Student: The target is a YlxR family protein from unclassified Spiroplasma: MAKQKLVYRQCIVTKVVVLRSELIRVVKTKQEQVLVDLNYCLAGKGAYVKREVAIIEKMQKKQLLEKIFKTQIVDNIYLLLLKVVKEQEHSN

The starting binder is a nanobody: EVQLVESGGGVVQPGRSLRLSCAASGFTFRNSQEHWVRQAPGKGLEWIGWILGRSVEQYNPSLKSLVTISRDDSTNTLYLQMNSLRAEDTAIYYCARGGASLRSGGLDYWGKGTLVTVSS

Where do they meet?

Tutor: Every structure and binding effect here is computed rather than measured, and numbering is sequential along each chain. The binder's CDR2 residues Trp50, Leu52, Val56 and Gln58 cover a hydrophobic patch formed by target Leu35, Val36, Leu38, Leu80 and Val84. Binder Gln33 and His35 in CDR1, and Gly106 in CDR3, hydrogen-bond to Asn39 in a target loop.

Student: Should Q58W+R103N+G106H be considered a gain-of-binding variant?

Tutor: No, predicted binding falls sharply, and no reliable pose emerges. Binder Gln58 normally bonds to the backbone of target Val36, Arg103 rests on target Gln4, and Gly106 pairs backbones with Asn39. Bulky rings may disrupt those bonds, but no edit is isolated.

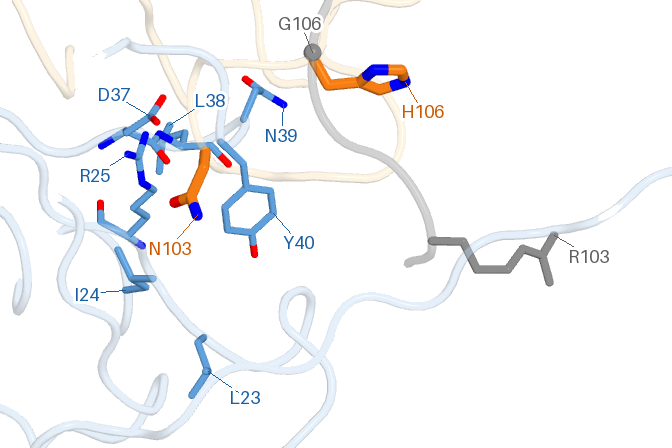
R103N and G106H overlaid on the earlier pose near target Leu38, Asn39 and Tyr40, with old side chains gray, new ones orange and target residues blue. Dashes in these pictures mark polar contacts in a single prediction; the description keeps to bonds found in a majority of the models.

Student: Would H35Y+G53S+G105A hurt the binder's grip?

Tutor: No, it is predicted to improve it, and this becomes the working design. Binder Tyr35 keeps the bond to target Asn39 and adds packing, Ser53 bonds to target Glu87, and Ala105 meets target Tyr40. Framework Trp47 also reaches target Leu35. Small side chains plausibly fill space the glycines leave empty.

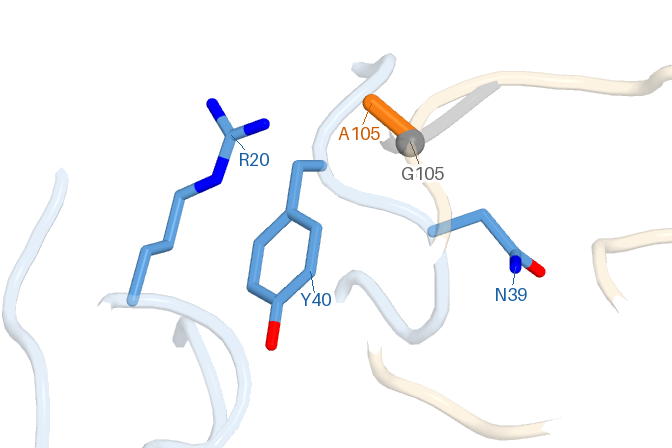
G105A beside target Arg20, Asn39 and Tyr40.

Student: If W50N+L52K+L102S were made, would it lose grip?

Tutor: Yes, its modelled grip loosens greatly, leaving no dependable pose. Binder Trp50 ordinarily bonds to target Val36 and covers Leu38 and Leu80, while Leu52 lies on target Val84 and Glu87. Polar replacements probably suit this patch poorly. Binder Leu102 has only a glancing contact to lose.

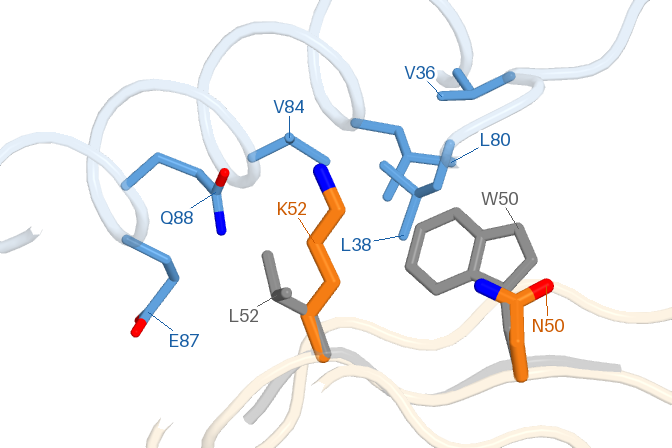
W50N and L52K overlaid on the earlier pose near target Val36, Leu38 and Val84.

Student: Would you call Y35V+G98K+S104R a stronger or weaker binder?

Tutor: Weaker, by prediction. Binder Val35 cannot make tyrosine's bond to target Asn39, and Gly106 loses its bond too. Binder Lys98 reaches target Tyr40 but brings positive charge near Arg20. These costs seem to outweigh the gains, including a backbone bond from binder Arg104 to that arginine.

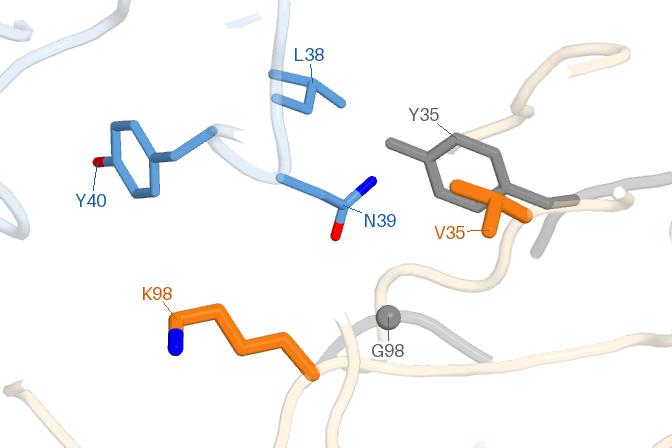
Y35V and G98K beside target Leu38, Asn39 and Tyr40.

Student: Is binding impaired by G99P+L102E+R103D?

Tutor: Yes, severely in the prediction, with no trustworthy pose. These CDR3 residues hardly touch the target beforehand, so lost contacts don't explain it. Proline might distort the loop, or the added negative charge might matter.

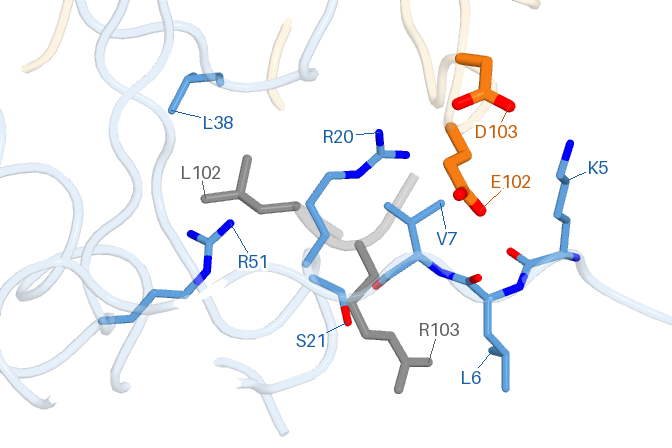
L102E and R103D overlaid on the earlier pose near target Leu6, Arg20 and Ser21.

Student: Does Q33V+G99A+S101G make the association less stable?

Tutor: No, the computed association becomes more stable, and these edits join the working design. Binder Val33 keeps the packing on target Leu38 with a better-matched, nonpolar side chain. Ala99 gains a backbone bond to target Asn39, and Gly101 grazes target Ser21. Their contributions can't be separated here.

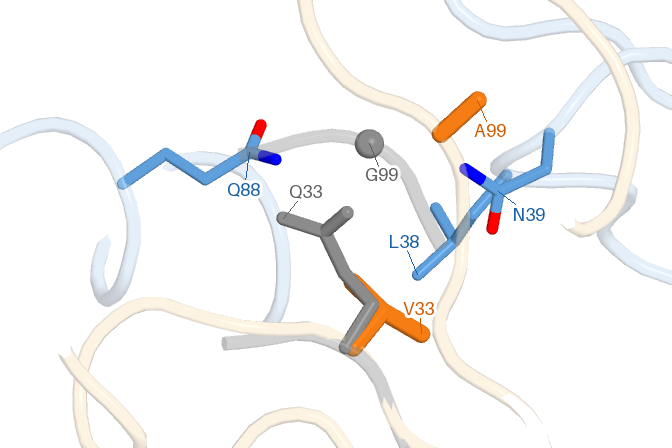
Q33V and G99A beside target Leu38, Asn39 and Gln88.

Student: Does Y35L+W50L+Q58W count as a gain-of-binding variant?

Tutor: No, it loses heavily in predicted binding and cannot be placed reliably. Each edit removes a hydrogen-bonding group: binder Tyr35's to target Asn39, and those of Trp50 and Gln58 to the target's Val36 backbone. Hydrophobicity alone seems insufficient.

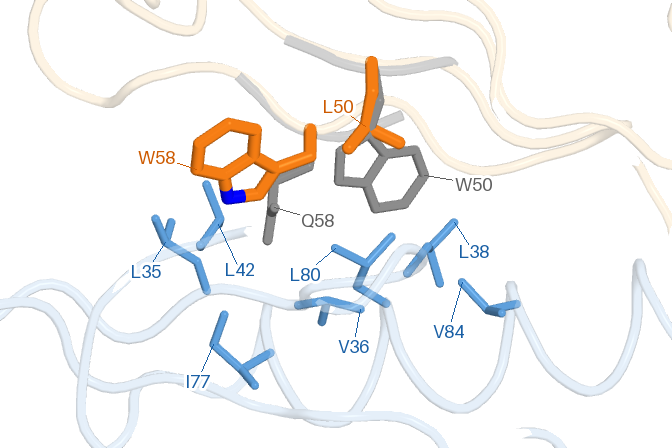
Q58W and W50L overlaid on the earlier pose near target Leu35, Val36 and Leu80.

Student: Would A99G+L102E+R103D hurt the grip?

Tutor: No, binding is expected to hold steady, and the working design stays. Binder Gly99 retains the backbone bond to target Asn39, and Ser104 adds another, perhaps offsetting Arg103's lost contacts with target Gln4 and Leu6. Both acids only brush the target. Their tolerance here suggests proline is the problem in G99P+L102E+R103D, though the backgrounds differ.

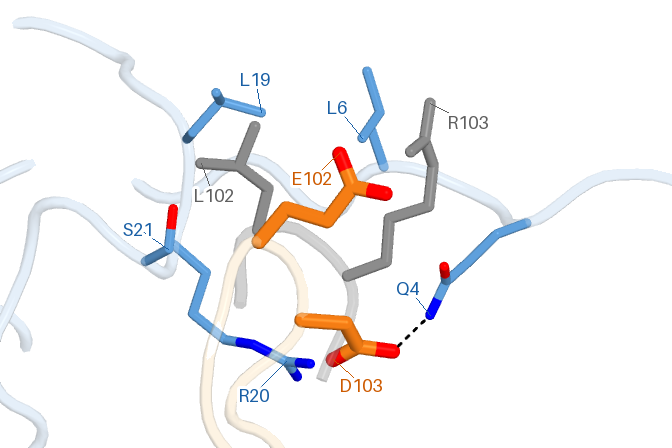
R103D and L102E beside target Gln4, Arg20 and Ser21.

Student: If S53A+S55Q+L102Y were made, would its grip loosen?

Tutor: No, its predicted grip stays about the same. Binder Ala53 rests on target Glu87 as serine does, Gln55 gains a backbone bond to target Lys83, and Tyr102 settles against target Leu6. The added contacts bring no clear benefit, so the edits aren't kept.

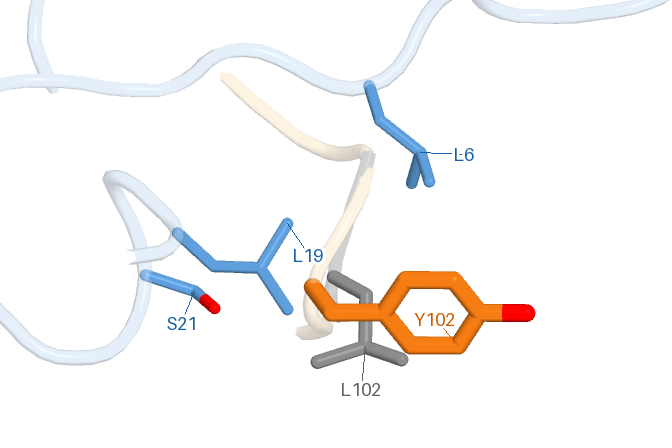
L102Y beside target Leu6, Leu19 and Ser21.

Student: Is S53D+S55A+G98A a stronger or weaker binder?

Tutor: Much weaker in the prediction, with no settled pose. Binder Ser53 sits against target Glu87, so aspartate there could be repelled. Ser55 and Gly98 only skim target Lys83 and Asn39, respectively, though losing glycine could also change CDR3's shape.

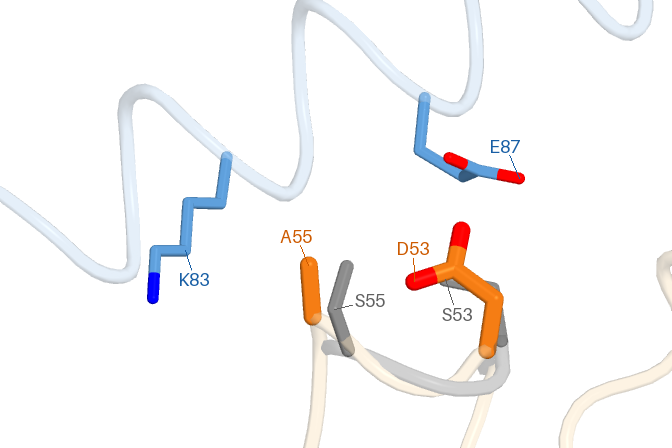
S53D and S55A overlaid on the earlier pose near target Lys83 and Glu87.

Student: Does S53T+A99Y+R103N impair binding?

Tutor: Yes, predicted binding is badly impaired, and the pose is uncertain. Binder Ala99 lies close enough to target Asn39 for a backbone bond, so tyrosine may not fit. Ser53's contact with target Glu87 and Arg103's with target Gln4 and Leu6 are also at stake.

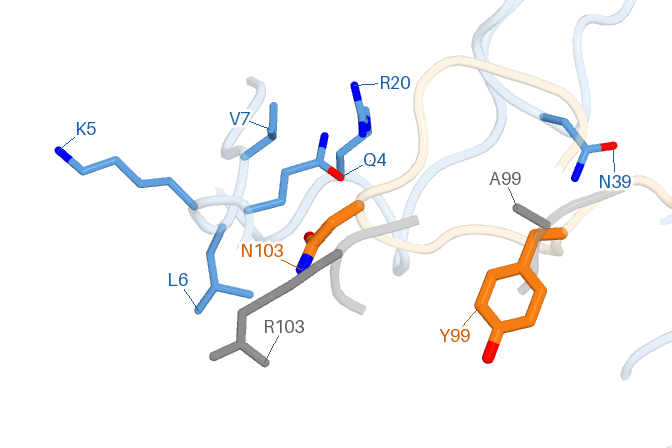
R103N and A99Y overlaid on the earlier pose near target Gln4, Leu6 and Asn39.

Student: Does Y35F+L52I+Q58Y destabilize the association?

Tutor: Yes, the modelled association is far less stable, without a credible pose. Binder Phe35 lacks a hydroxyl to offer target Asn39, Ile52 changes the branching beside target Val84, and Tyr58 replaces the amide that bonds to target Val36. Any of these could contribute.

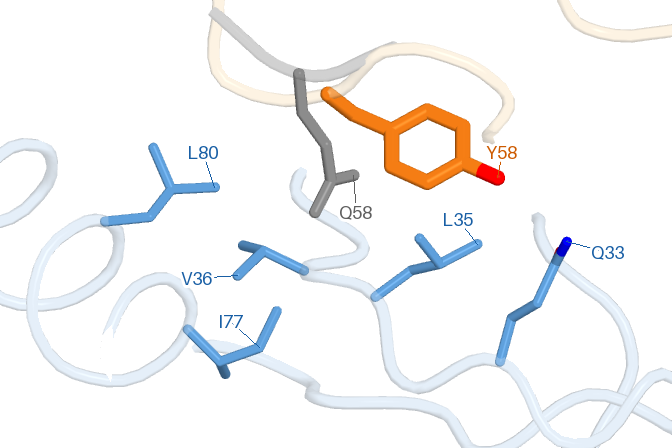
Q58Y overlaid on the earlier pose near target Leu35, Val36 and Leu80.

Student: Should W50S+V56T+R103Y be considered a gain in binding?

Tutor: No, a large loss is predicted. Binder Ser50 gives up tryptophan's bond and packing across target Val36, Leu38 and Leu80. Thr56 still meets the target helix, and Tyr103 still lies on target Gln4 and Leu6, minus a hydrogen bond. The missing tryptophan is the likeliest cause.

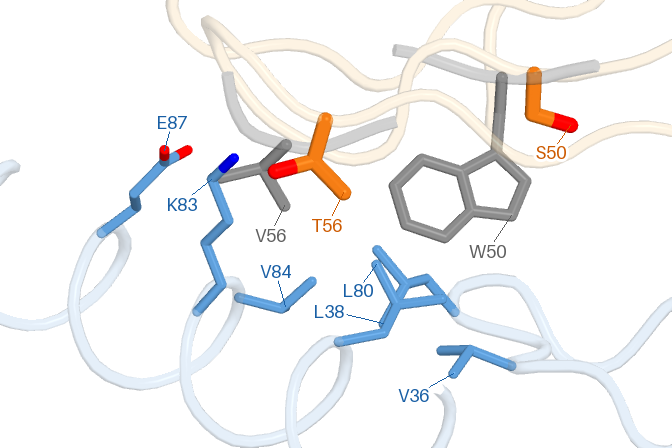
V56T and W50S beside target Val36, Leu80 and Lys83.

Student: Would A99T+S104Y+G106H hurt the binder's hold?

Tutor: Yes, it is expected to weaken it greatly. Binder Thr99 keeps its backbone bond to target Asn39, and Tyr104 merely grazes target Gln4. His106 touches target Cys41 but loses glycine's backbone pairing with Asn39, which may depend on having no side chain. Binder Ser53 also slips off target Glu87.

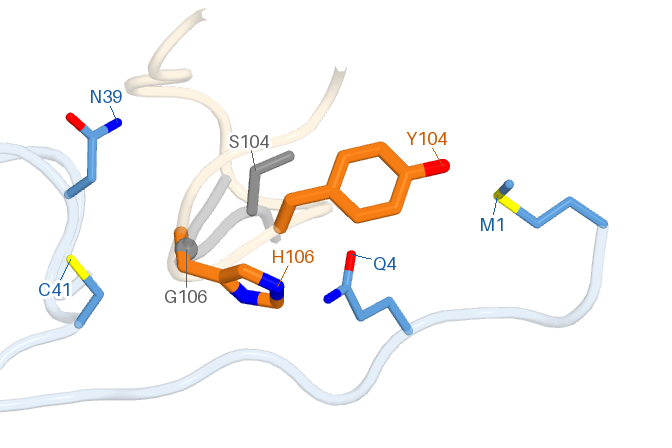
S104Y and G106H beside target Gln4, Asn39 and Cys41.

Student: If S53R+G98L+S104R were made, would it lose grip?

Tutor: Yes, its computed grip loosens sharply, and the pose shifts. Binder Leu98 reaches target Leu38, but neither arginine finds a firm partner. Binder Tyr35 loses its bond to target Asn39, while Leu52 and Val56 leave target Val84. Each variant replacing Gly98 fares worse, hinting at limited room, though other edits always accompany it.

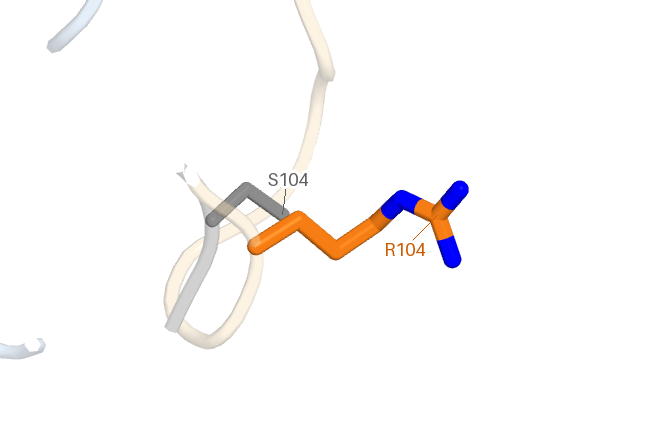
S104R, with the old binder overlaid on the new pose and no target residue near enough to draw.

Student: Would W50S+L52M+G101Y give a stronger or weaker binder?

Tutor: Far weaker, as modelled. Binder Met52 keeps leucine's contacts and adds target Gln88, while Tyr101 makes no lasting contact. Ser50 again leaves the hydrophobic patch untouched, strengthening the inference that the large indole ring matters.

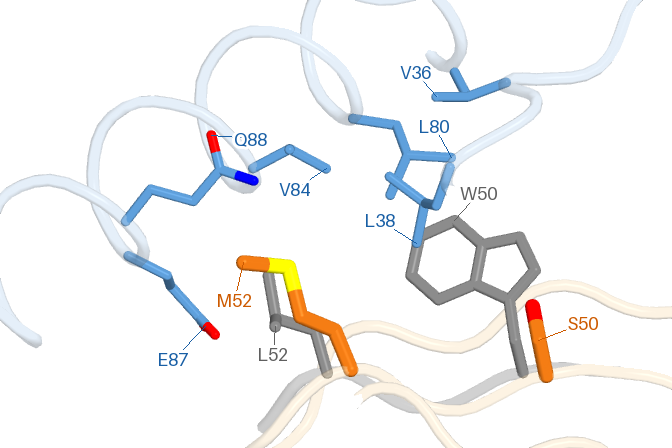
L52M and W50S beside target Val36, Val84 and Gln88.

Student: Is binding impaired by V33Q+S53G+G101S?

Tutor: Yes, restoring these starting residues impairs predicted binding. Binder Gln33 gains a bond to target Asn39, but Gly53 scarcely reaches target Glu87, and Ser101 has no steady partner. Binder Trp50 also loses its bond to target Val36 and its packing on Leu80, so the cost may be partly indirect.

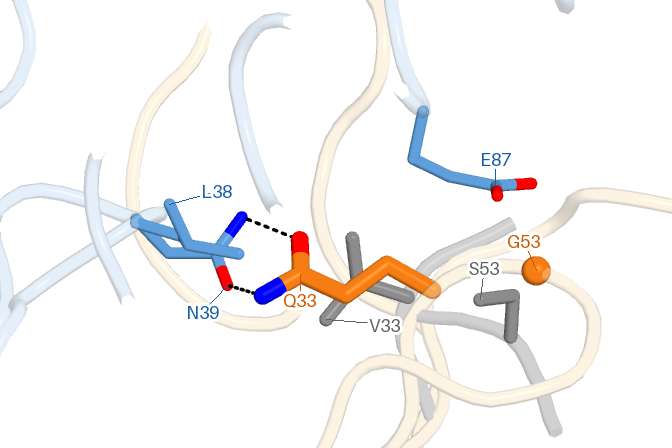
V33Q and S53G beside target Leu38, Asn39 and Glu87.

Student: Does Y35H+A100S+R103D make the association less stable?

Tutor: No, it is predicted to become more stable, and this becomes the working design. Binder His35 keeps the bond to target Asn39, and position 100 still makes no steady contact. Asp103 trades arginine's hold on target Gln4 for bonds to the Leu6 and Val7 backbone and a salt bridge with target Arg20. That charge pairing plausibly helps, but it is absent in A99G+L102E+R103D, so its surroundings seem to matter.

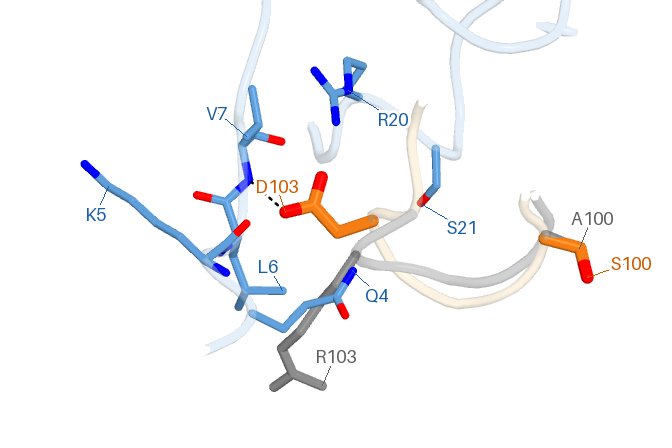
R103D and A100S beside target Leu6, Val7 and Arg20.

Student: Which design is best overall?

Tutor: That one, which carries Q33V+G53S+G99A+A100S+S101G+R103D+G105A relative to the start. Its predicted binding is far better, and its interface is confidently modelled: EVQLVESGGGVVQPGRSLRLSCAASGFTFRNSVEHWVRQAPGKGLEWIGWILSRSVEQYNPSLKSLVTISRDDSTNTLYLQMNSLRAEDTAIYYCARGASGLDSAGLDYWGKGTLVTVSS

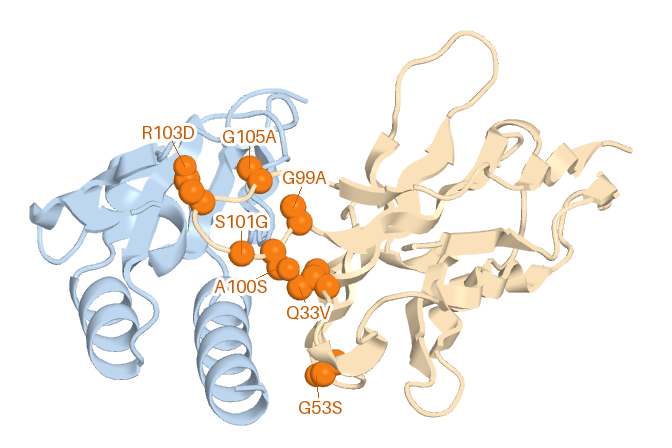
The final complex, with the target pale blue, the binder pale orange and side chains differing from the start as orange spheres.

Student: What does this target want from a binder?

Tutor: The predictions favor hydrophobic cover combined with hydrogen bonds. Binder Trp50 and Gln58 supply both around target Val36, while nonpolar Val33, Leu52 and Val56 cover target Leu38 and Val84. Target Asn39 is best served by histidine or tyrosine at binder position 35 and by backbone bonds from a small residue at 99 and glycine at 106. Small, uncharged side chains suit binder positions 53 and 105, and aspartate at 103 can pair with target Arg20.

Because the edits come in groups, individual preferences remain inferences. Still, the predictions argue against shrinking binder Trp50, putting aromatic rings at 58, replacing Gly98 or Gly106, placing proline or tyrosine at 99, or adding charge at 53.